# DUF2442 domain protein (Algoriphagus): antibody Fv interface notes

The target is a DUF2442 domain-containing protein from Algoriphagus, a member of a family named for its unknown function; the sequence shown may be one domain of it. The binder is an antibody Fv, with heavy-chain residues marked H: and light-chain residues marked L:. Numbering runs sequentially along each chain as shown. Structures and changes in binding alike come from a computer model judging predicted interfaces, not from measurement.

Target sequence: MERVKKIELIREKTIEFEFSDGSKSQIDFDKFLGDSTLTNPLNQSDYFAQVKIYEDGRGIYWPNGLDFCADFLKRSSFDIHISQFQAT

Starting Fv, the first template: VH: EVQLVESGGGLVQPGGSLRLSCATSGFIFRYHEMSWVRQPPGKALEWLGFINMPSKGSTTEYSASVKGRFSISRDNSQSILYLQMNTLRAEDSATYYCARGSIGSDELDYWGQGTSVTVSS VL: DIVMTQSPSSLAVSAGEKVTMSCKSSQSVVDEDDGSNDLAWYQQKPGQSPKLLIYWASTRDSGVPDRFTGSGSGTDFTLTINGVQAEDLAVYYCKQYNSGSTFGGGTKLELK

The two are predicted to dock like this:
């Protein structure tokens, strides 16, 4: 089971992840921005930067309770390539 | 590459003041907590305090040994961390390090090379 | 204030040996909200700045070799080096970060 080991904010809405297997990938969170109560705060860069890793590495979270599990984050790095396949 | 470079150390008399600087580069400074840690010659590391990121109000916390005498500030536009040291004592003689808190876990993942402070009459 | 006690203060080993060092806190370093052990280990080689090895008691930082293993919970913690190499000669510090931060006194590792 993959775990989030370390994160780095490399641009306004882009997080670099290091996973427990040593792999690294980047996710641009612009695609997750929205108007819902949970996602709307991510539009503010200062709020976005308050992201944390769960202690056991199972995912990342923000103060309002929005979270993303490690499996989803790992697949979303592949999903950038898969989404290009699927979403033409 | 992440770099932290301390400066401003030197010889100072007891009761004096000194301001240390920590110039940073290679990361987005405003997204990170920043800490100061010192080490007297031949002795253990001692955490002095930290300053939070601006989005959390740049709040500070200090160890009991320096609270009221030292203050931490940051210039987010220039990416510089500061330590103002007042009412210096001989036991404040040490190498002073700045260190970066990692995103998400806040532990000190990058450190500067240190700057030496000697408090002597 | 949480006091951190490390033992032994120094030890000497041959290359390839397994070493174990202890860190004890005067009170629990478990975060009441998320259950994490707020305990880190740092390595400081002679003449160098400290380097983060482990946080949350057992999570290795980026680039830290697998021979370094952190374990323990609550108040009792252990750093193990499985197969010491010459480059591992250093002073090792534990640090709690549950309430402020406190370093232990360090354990000096030397090569016989």
């Amino acid at each position: 089971m993959e775990r989030v080991k370390k994160i780095e904010l490399i641009r306004e809405k882009t997080i670099e992840f290091e996973f427990s297997d040593g792999s690294k990938s980047q996710i641009d969170f612009d695609k997750f921005l929205g108007d819902s109560t949970l996602t709307n705060p991510l539009n503010q860069s200062d709020y976005f930067a308050q992201v944390k890793i769960y202690e056991d590495g199972r995912g990342i979270y923000w103060p309002n309770g929005l979270d993303f599990c490690a499996d989803f984050l790992k697949r979303s790095s592949f999903d950038i390539h898969i989404s290009q396949f699927q979403a033409t | 590459e992440v770099q932290l470079v301390e400066s401003g150390g030197g010889l100072v008399q007891p009761g004096g003041s000194l301001r240390l600087s920590c110039a940073t580069s290679g990361f987005i400074f405003r997204y990170h907590e920043m800490s100061w840690v010192r080490q007297p010659p031949g002795k253990a590391l001692e955490w002095l305090g930290f300053i939070n990121m601006p989005s959390k109000g740049s709040t500070t916390e200090y160890s009991a040994s320096v609270k009221g005498r030292f203050s931490i500030s940051r210039d987010n536009s220039q990416s510089i961390l500061y330590l103002q040291m007042n009412t210096l004592r001989a036991e404040d003689s040490a190498t002073y390090y700045c260190a970066r808190g990692s995103i998400g876990s806040d532990e000190l993942d990058y450190w500067g090379q240190g700057t030496s402070v000697t408090v002597s009459s | 204030d949480i006091v951190m006690t490390q033992s032994p203060s120094s030890l000497a080993v041959s290359a390839g040996e397994k070493v174990t060092m202890s860190c004890k806190s005067s009170q629990s370093v478990v975060d009441e909200d998320d259950g994490s052990n707020d305990l880190a280990w740092y390595q400081q080689k002679p003449g160098q700045s400290p380097k983060l090895l482990i946080y949350w008691a057992s999570t290795r930082d980026s680039g830290v070799p697998d021979r370094f293993t952190g374990s323990g919970s609550g108040t009792d913690f252990t750093l193990t080096i499985n197969g010491v190499q010459a480059e591992d000669l250093a002073v090792y510090y534990c640090k709690q970060y549950n309430s402020g931060s406190t370093f232990g006194g360090g354990t000096k590792l030397e090569l016989k």

## The site and the starting contacts

The site combines a strand (target Lys5 to Arg11), a short helix (Ser45 to Gln50) and the loop after it (Val51 to Glu55), with Glu12, Glu18 and Tyr61 nearby. It mixes greasy residues, such as Leu9 and Ile53, with charges of both signs.

In the starting model, H:Tyr31 packs on target Leu9 and Ala49, and H:Ile103 on Ile7 and Leu9. L:Trp56 covers Ile53, Tyr54 and Glu55. Salt bridges join H:Asp106 to Lys52, H:Asp109 and L:Asp61 to Lys6, and H:Arg100 to Glu8.

## Light-chain CDR3 and the helix-facing heavy loops

Round 1. Following L:Ser101 to Gly in CDR-L3, this binder is predicted to bind the target about as tightly as the template, which stays in place. Neither side chain has a steady target contact. The model does lose the salt bridge from H:Asp106 to target Lys52, without a clear cost.

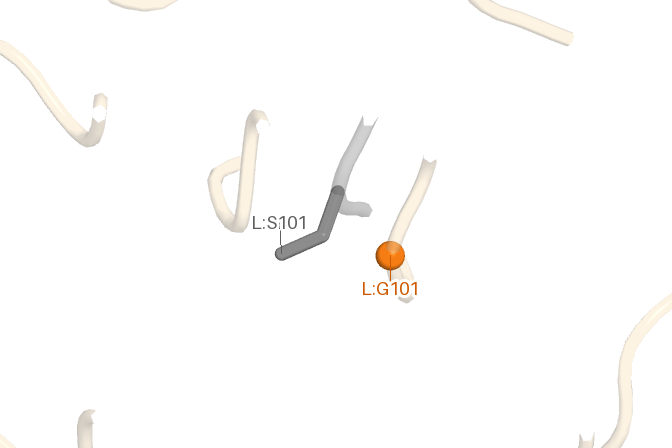
L:Ser101 to Gly, old side chain gray and new one orange; no target residue (blue) is close enough to be drawn. These views use one predicted model apiece and draw its polar contacts as dashes; the description keeps to bonds found in a majority of the models.

Round 2. Binding to the target is what is examined for the H:Tyr31 to Phe (CDR-H1) plus H:Ser55 to Asp (CDR-H2) variant, and the predicted result is a loss relative to the template, which is kept. Phe31 still packs on target Leu9 and Ala49. Asp55 still touches Asp46, but now as a like charge, so repulsion may contribute; the pair is not separated.

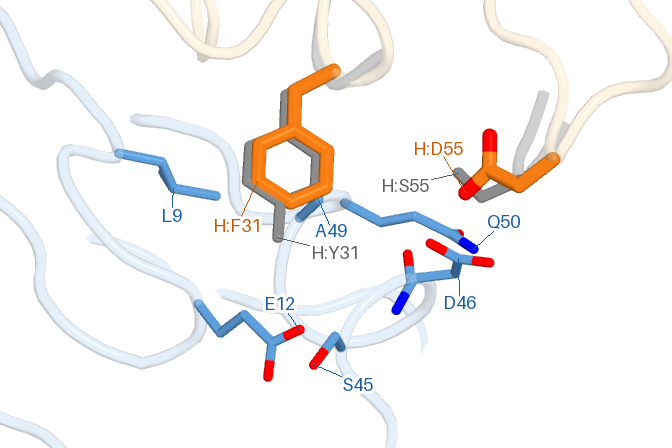
H:Tyr31 to Phe and H:Ser55 to Asp, near target Leu9, Glu12, Ser45, Asp46, Ala49 and Gln50.

Round 3. Now, when it comes to H:Met53 to Tyr (CDR-H2) with L:Ser62 to Trp (CDR-L2), predicted binding gets worse, and the template stays. Met53 only grazes target Ala49, while Ser62 hydrogen-bonds to Glu18. The model places neither new side chain reliably. The added bulk may be hard to accommodate, but the contacts do not settle it.

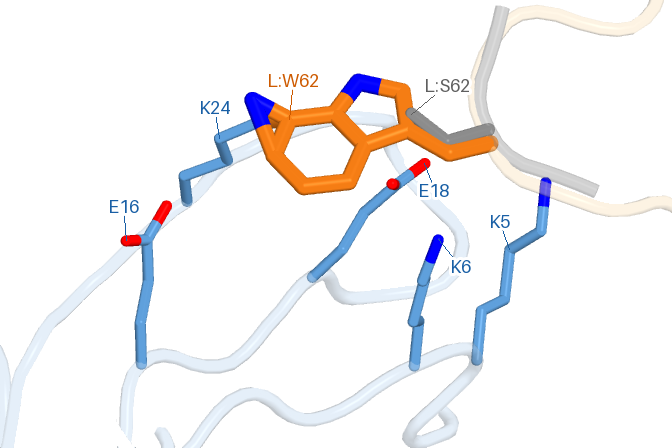
L:Ser62 to Trp, near target Lys5, Lys6, Glu16, Glu18 and Lys24.

## Heavy-chain CDR3 and the light-chain CDR2 side

Round 4. Following H:Gly104 to Lys and H:Asp106 to Met in CDR-H3, with L:Tyr55 to Leu in the framework and L:Trp56 to Gln in CDR-L2, the modelled complex shows badly impaired binding, and the template is retained. The old residues give light contact with the 51–53 loop (Gly104), a salt bridge to target Lys52 (Asp106), a hydrogen bond to the backbone of Lys5 (Tyr55) and packing on Ile53, Tyr54 and Glu55 (Trp56). None of the replacements is placed with confidence. Met cannot replace the charge of Asp, which may be part of the cost, but four mutations share the result.

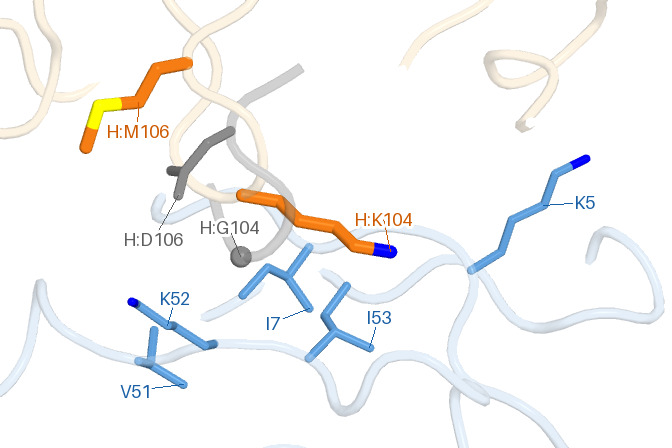
H:Gly104 to Lys and H:Asp106 to Met, near target Lys5, Ile7, Val51, Lys52 and Ile53.

Round 5. Given L:Glu32 to Ser in CDR-L1, the model would expect binding that is essentially unaltered, and the template stays. Neither residue keeps a steady target contact, which fits the flat result.

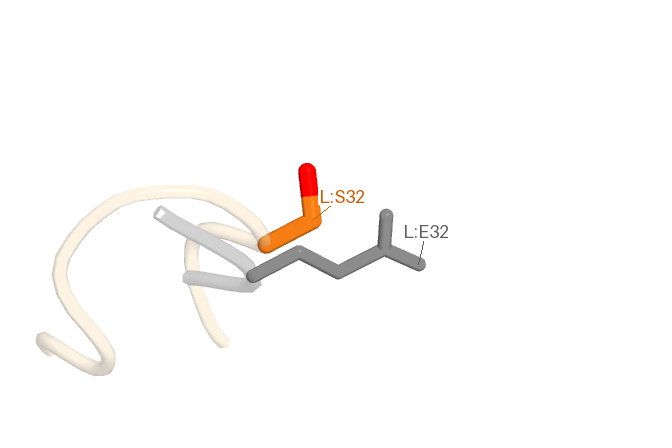
L:Glu32 to Ser; no target residue is close enough to be drawn.

Round 6. Following L:Trp56 to Ile and L:Asp61 to Gln, both in CDR-L2, this binder is predicted to bind the target less tightly, so the template holds. Trp56 packs on target Ile53, Tyr54 and Glu55, and Asp61 forms a salt bridge with Lys6. Neither new side chain has a dependable position. Ile lacks the broad aromatic ring and Gln lacks the charge; either could matter.

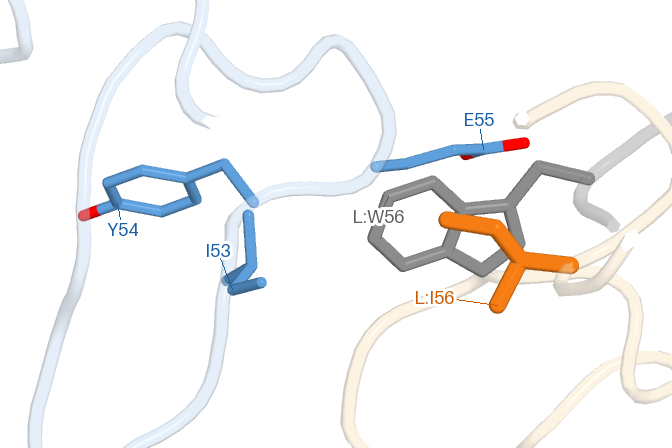
L:Trp56 to Ile, near target Ile53, Tyr54 and Glu55.

Round 7. Binding to the target is what is examined for the H:Arg100 to Asn (CDR-H3) plus L:Asp61 to Trp variant, and the predicted result is near parity with the template, which is kept. Asn100 loses the salt bridge to target Glu8 and also the like charge near Lys6. Trp61 gives up its salt bridge with Lys6 but packs on that residue instead. H:His32 gains a hydrogen bond to Glu8, and H:Gly104 a backbone one with Ile53, perhaps offsetting the losses.

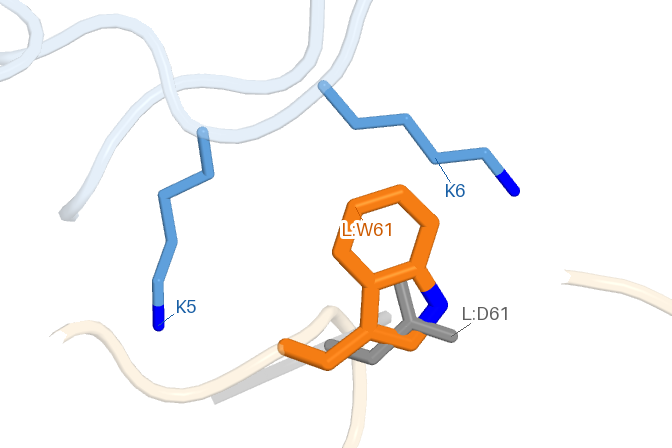
L:Asp61 to Trp, near target Lys5 and Lys6.

## The central strand and its charged edges

Round 8. Now, when it comes to H:Arg30 to Tyr and H:Tyr31 to Arg in CDR-H1, H:Ile103 to Met in CDR-H3 and L:Ser36 to Glu in CDR-L1, predicted binding gets much worse, and the template stays. The old Tyr31 and Ile103 pack on the greasy strand, Ser36 packs on target Glu55, and Arg30 just reaches Asp46. No new side chain is placed reliably. Charged Arg is a poor match for Leu9 and Ala49, a possible factor among four.

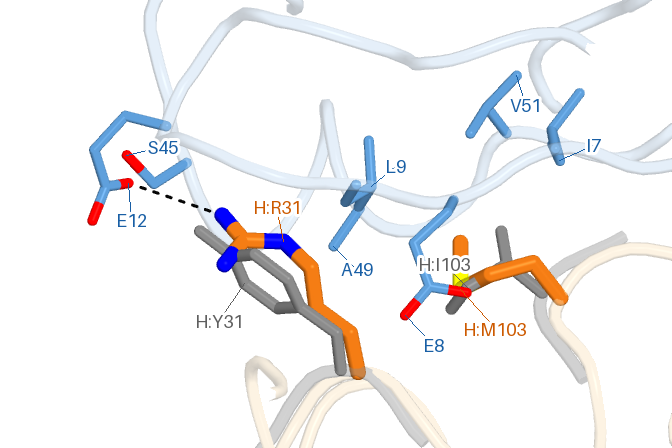
H:Ile103 to Met and H:Tyr31 to Arg, near target Ile7, Glu8, Leu9, Glu12, Ser45, Ala49 and Val51.

Round 9. Following H:Tyr110 to Lys (CDR-H3) and L:Asp61 to Asn, the modelled complex shows impaired binding, and the template remains. Tyr110 makes slight contact with target Lys6; Lys110 sets a like charge beside it. Asn61 loses the salt bridge to Lys6 and only skims Lys5 and Lys6. Both changes plausibly weaken the match to this basic patch, in shares unknown.

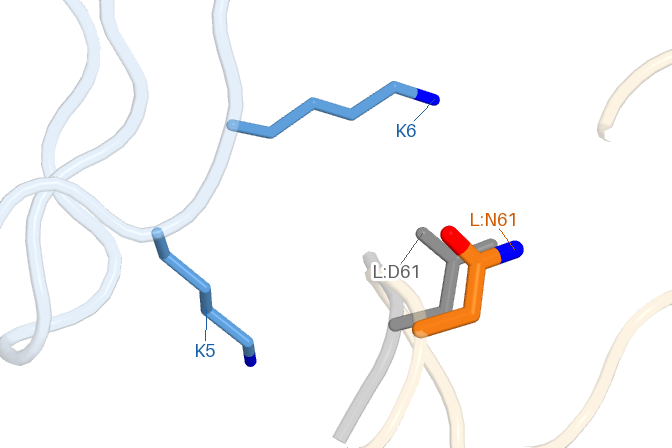
L:Asp61 to Asn, near target Lys5 and Lys6.

Round 10. Given H:Lys56 to Arg in CDR-H2, the model would expect binding that is about the same, and the template stays. Arg56 loses the packing on target Gln50 and keeps the like charge near Lys52. The preserved positive charge may explain why little changes.

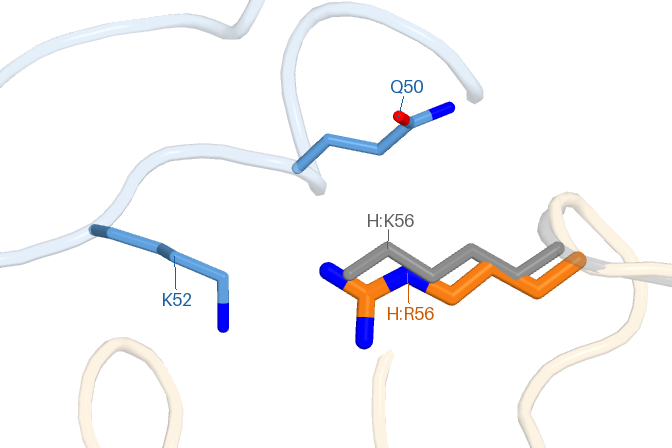
H:Lys56 to Arg, near target Gln50 and Lys52.

Round 11. Following H:Tyr110 to Asp and L:Ser62 to Tyr, this binder is predicted to bind the target less tightly; the template is unchanged. Tyr110 touches target Lys6 lightly and Ser62 hydrogen-bonds to Glu18. Neither replacement has a trustworthy position, so the contacts leave the loss unexplained.

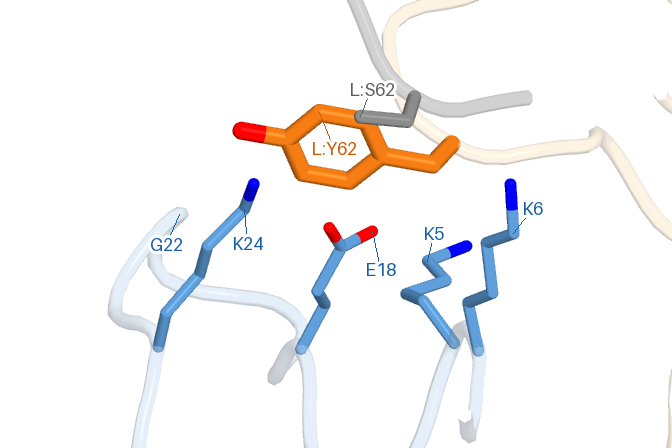
L:Ser62 to Tyr, near target Lys5, Lys6, Glu18, Gly22 and Lys24.

## Heavy-chain CDR1 and CDR2 over strand and helix

Round 12. Binding to the target is what is examined for the H:Ser55 to Gly plus L:Tyr97 to Trp (CDR-L3) variant, and the predicted result is a large gain over the template; this variant becomes the new one. Gly55 only brushes target Asp46 and Gln50, where Ser55 packs on Asp46. Residue 97 has no steady contact before or after. Elsewhere, H:Tyr31 adds packing on Ser45, H:Met53 packs on Gln50, and H:Gly104 gains a backbone hydrogen bond with Ile53. The smaller Gly may let the loop settle closer, but the pair is not separated.

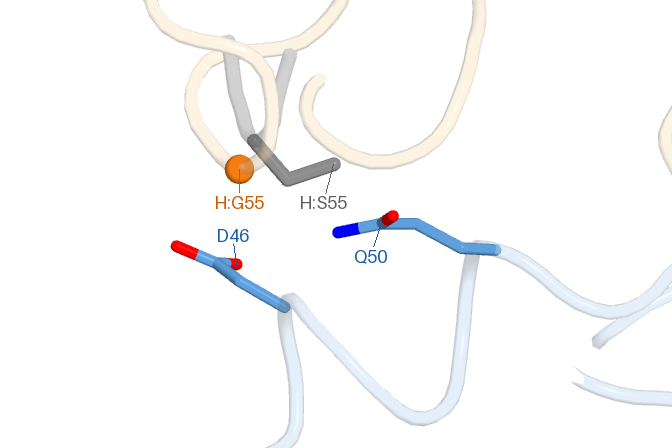
H:Ser55 to Gly, near target Asp46 and Gln50.

Round 13. Now, when it comes to H:Ile28 to Met in CDR-H1, predicted binding gets better, and the variant becomes the template. Ile28 packs on target Arg11 alone; Met28 packs on Leu9, Ile10, Arg11 and Glu12. H:Tyr31 also gains packing on Glu12 and Asp46 and a hydrogen bond to Glu12. Packing from H:Met53 on Gln50 and H:Ile103 on Leu9 is lost. The longer Met side chain probably explains the wider reach.

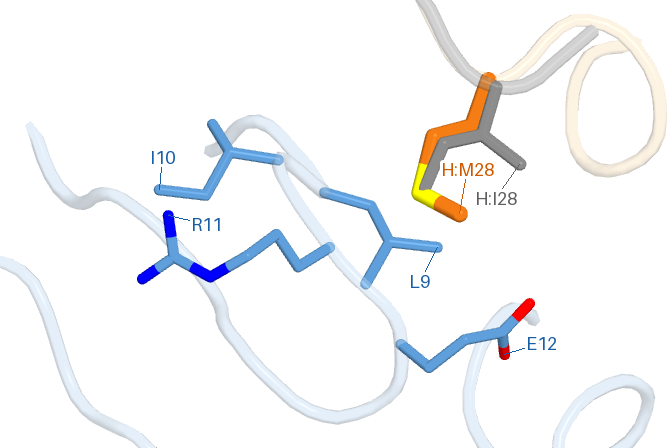
H:Ile28 to Met, near target Leu9, Ile10, Arg11 and Glu12.

Round 14. Following H:Met53 to Gln, H:Gly101 to Ala (CDR-H3), L:Ser36 to Ala and L:Tyr55 to Leu, the modelled complex shows improved binding, and all four mutations enter the template. Gln53 trades packing on target Asp46 for glancing contact with Asp46, Ala49 and Gln50. Ala36 still packs on Glu55, residue 101 stays out of steady contact, and Leu55 loses the hydrogen bond to the backbone of Lys5. The backbone of H:Gly55 gains a hydrogen bond to Gln50. Polar Gln may suit the helix's polar edge, but no single mutation can claim the gain.

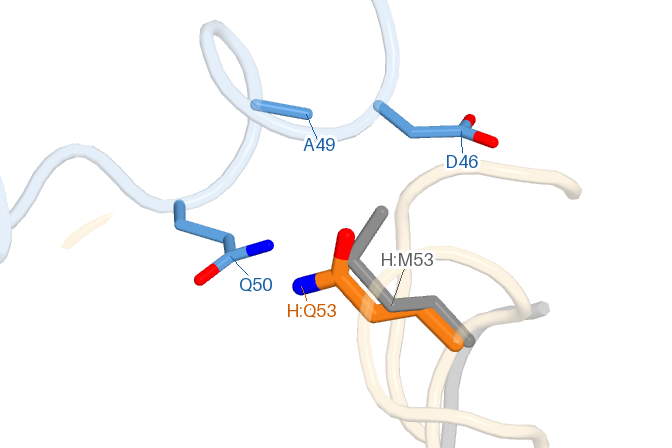
H:Met53 to Gln, near target Asp46, Ala49 and Gln50.

Round 15. Given H:Met28 to Ile and H:Glu107 to Pro (CDR-H3), the model would expect binding that is diminished, so the template stays. Ile28 keeps only target Ile10 and Arg11, and H:Tyr31 loses its contacts with Glu12 and Asp46. H:Ile103 regains Leu9. Residue 107 has no steady contact either way. The shorter reach of Ile fits the loss, though Pro107 may contribute.

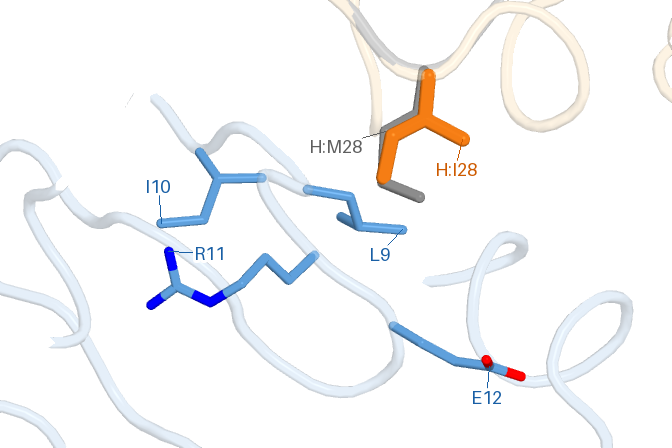
H:Met28 to Ile, near target Leu9, Ile10, Arg11 and Glu12.

The overall best is therefore the round 14 design, predicted to bind far better than the starting Fv.

Final Fv: VH: EVQLVESGGGLVQPGGSLRLSCATSGFMFRYHEMSWVRQPPGKALEWLGFINQPGKGSTTEYSASVKGRFSISRDNSQSILYLQMNTLRAEDSATYYCARASIGSDELDYWGQGTSVTVSS VL: DIVMTQSPSSLAVSAGEKVTMSCKSSQSVVDEDDGANDLAWYQQKPGQSPKLLILWASTRDSGVPDRFTGSGSGTDFTLTINGVQAEDLAVYYCKQWNSGSTFGGGTKLELK

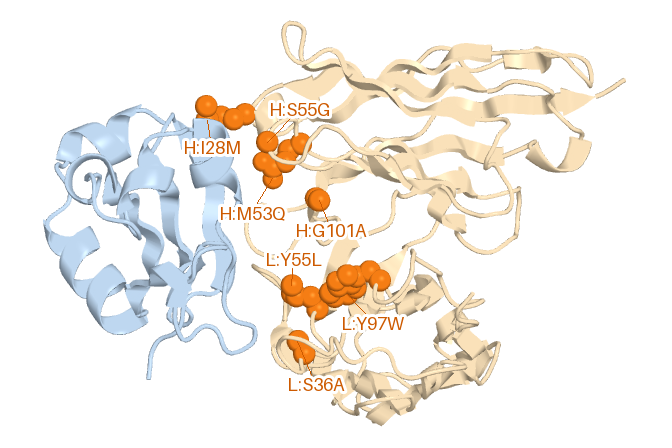
The whole final complex, target pale blue and binder pale orange, with side chains that differ from the start as orange spheres.

## What this target wants from a binder

The predictions favor a long, flexible, greasy side chain at H:28, lying along target Leu9 to Glu12. Met there is the best-isolated lesson, since it improves the template alone and the return to Ile, with Pro107 alongside, costs binding. Next to it, H:31 favors Tyr: Phe and Arg both appear only in losing combinations. At H:55, facing Asp46 and Gln50, small Gly belongs to a strong gain and acidic Asp to a loss, each with a partner mutation.

On the light chain, L:56 favors Trp over the 53–55 loop, as Gln and Ile both feature in losses. L:62 favors small Ser near Glu18 over Trp or Tyr. The basic residues Lys6 and Lys52 call for acids, supplied by H:Asp109, L:Asp61 and H:Asp106. Of these, H:109 is never varied and H:106 only within a group of four. L:61 is less strict: Gln and Asn accompany losses, but Trp, which packs on Lys6, accompanies parity.

What to avoid, on these predictions, is acid beside Asp46, extra positive charge beside Lys6, and bulk at L:62. L:32 and L:101 tolerate their single changes, as does H:56 when its positive charge is kept. L:Tyr55 to Leu sits in both a heavy loss and a gain, so its own effect stays open.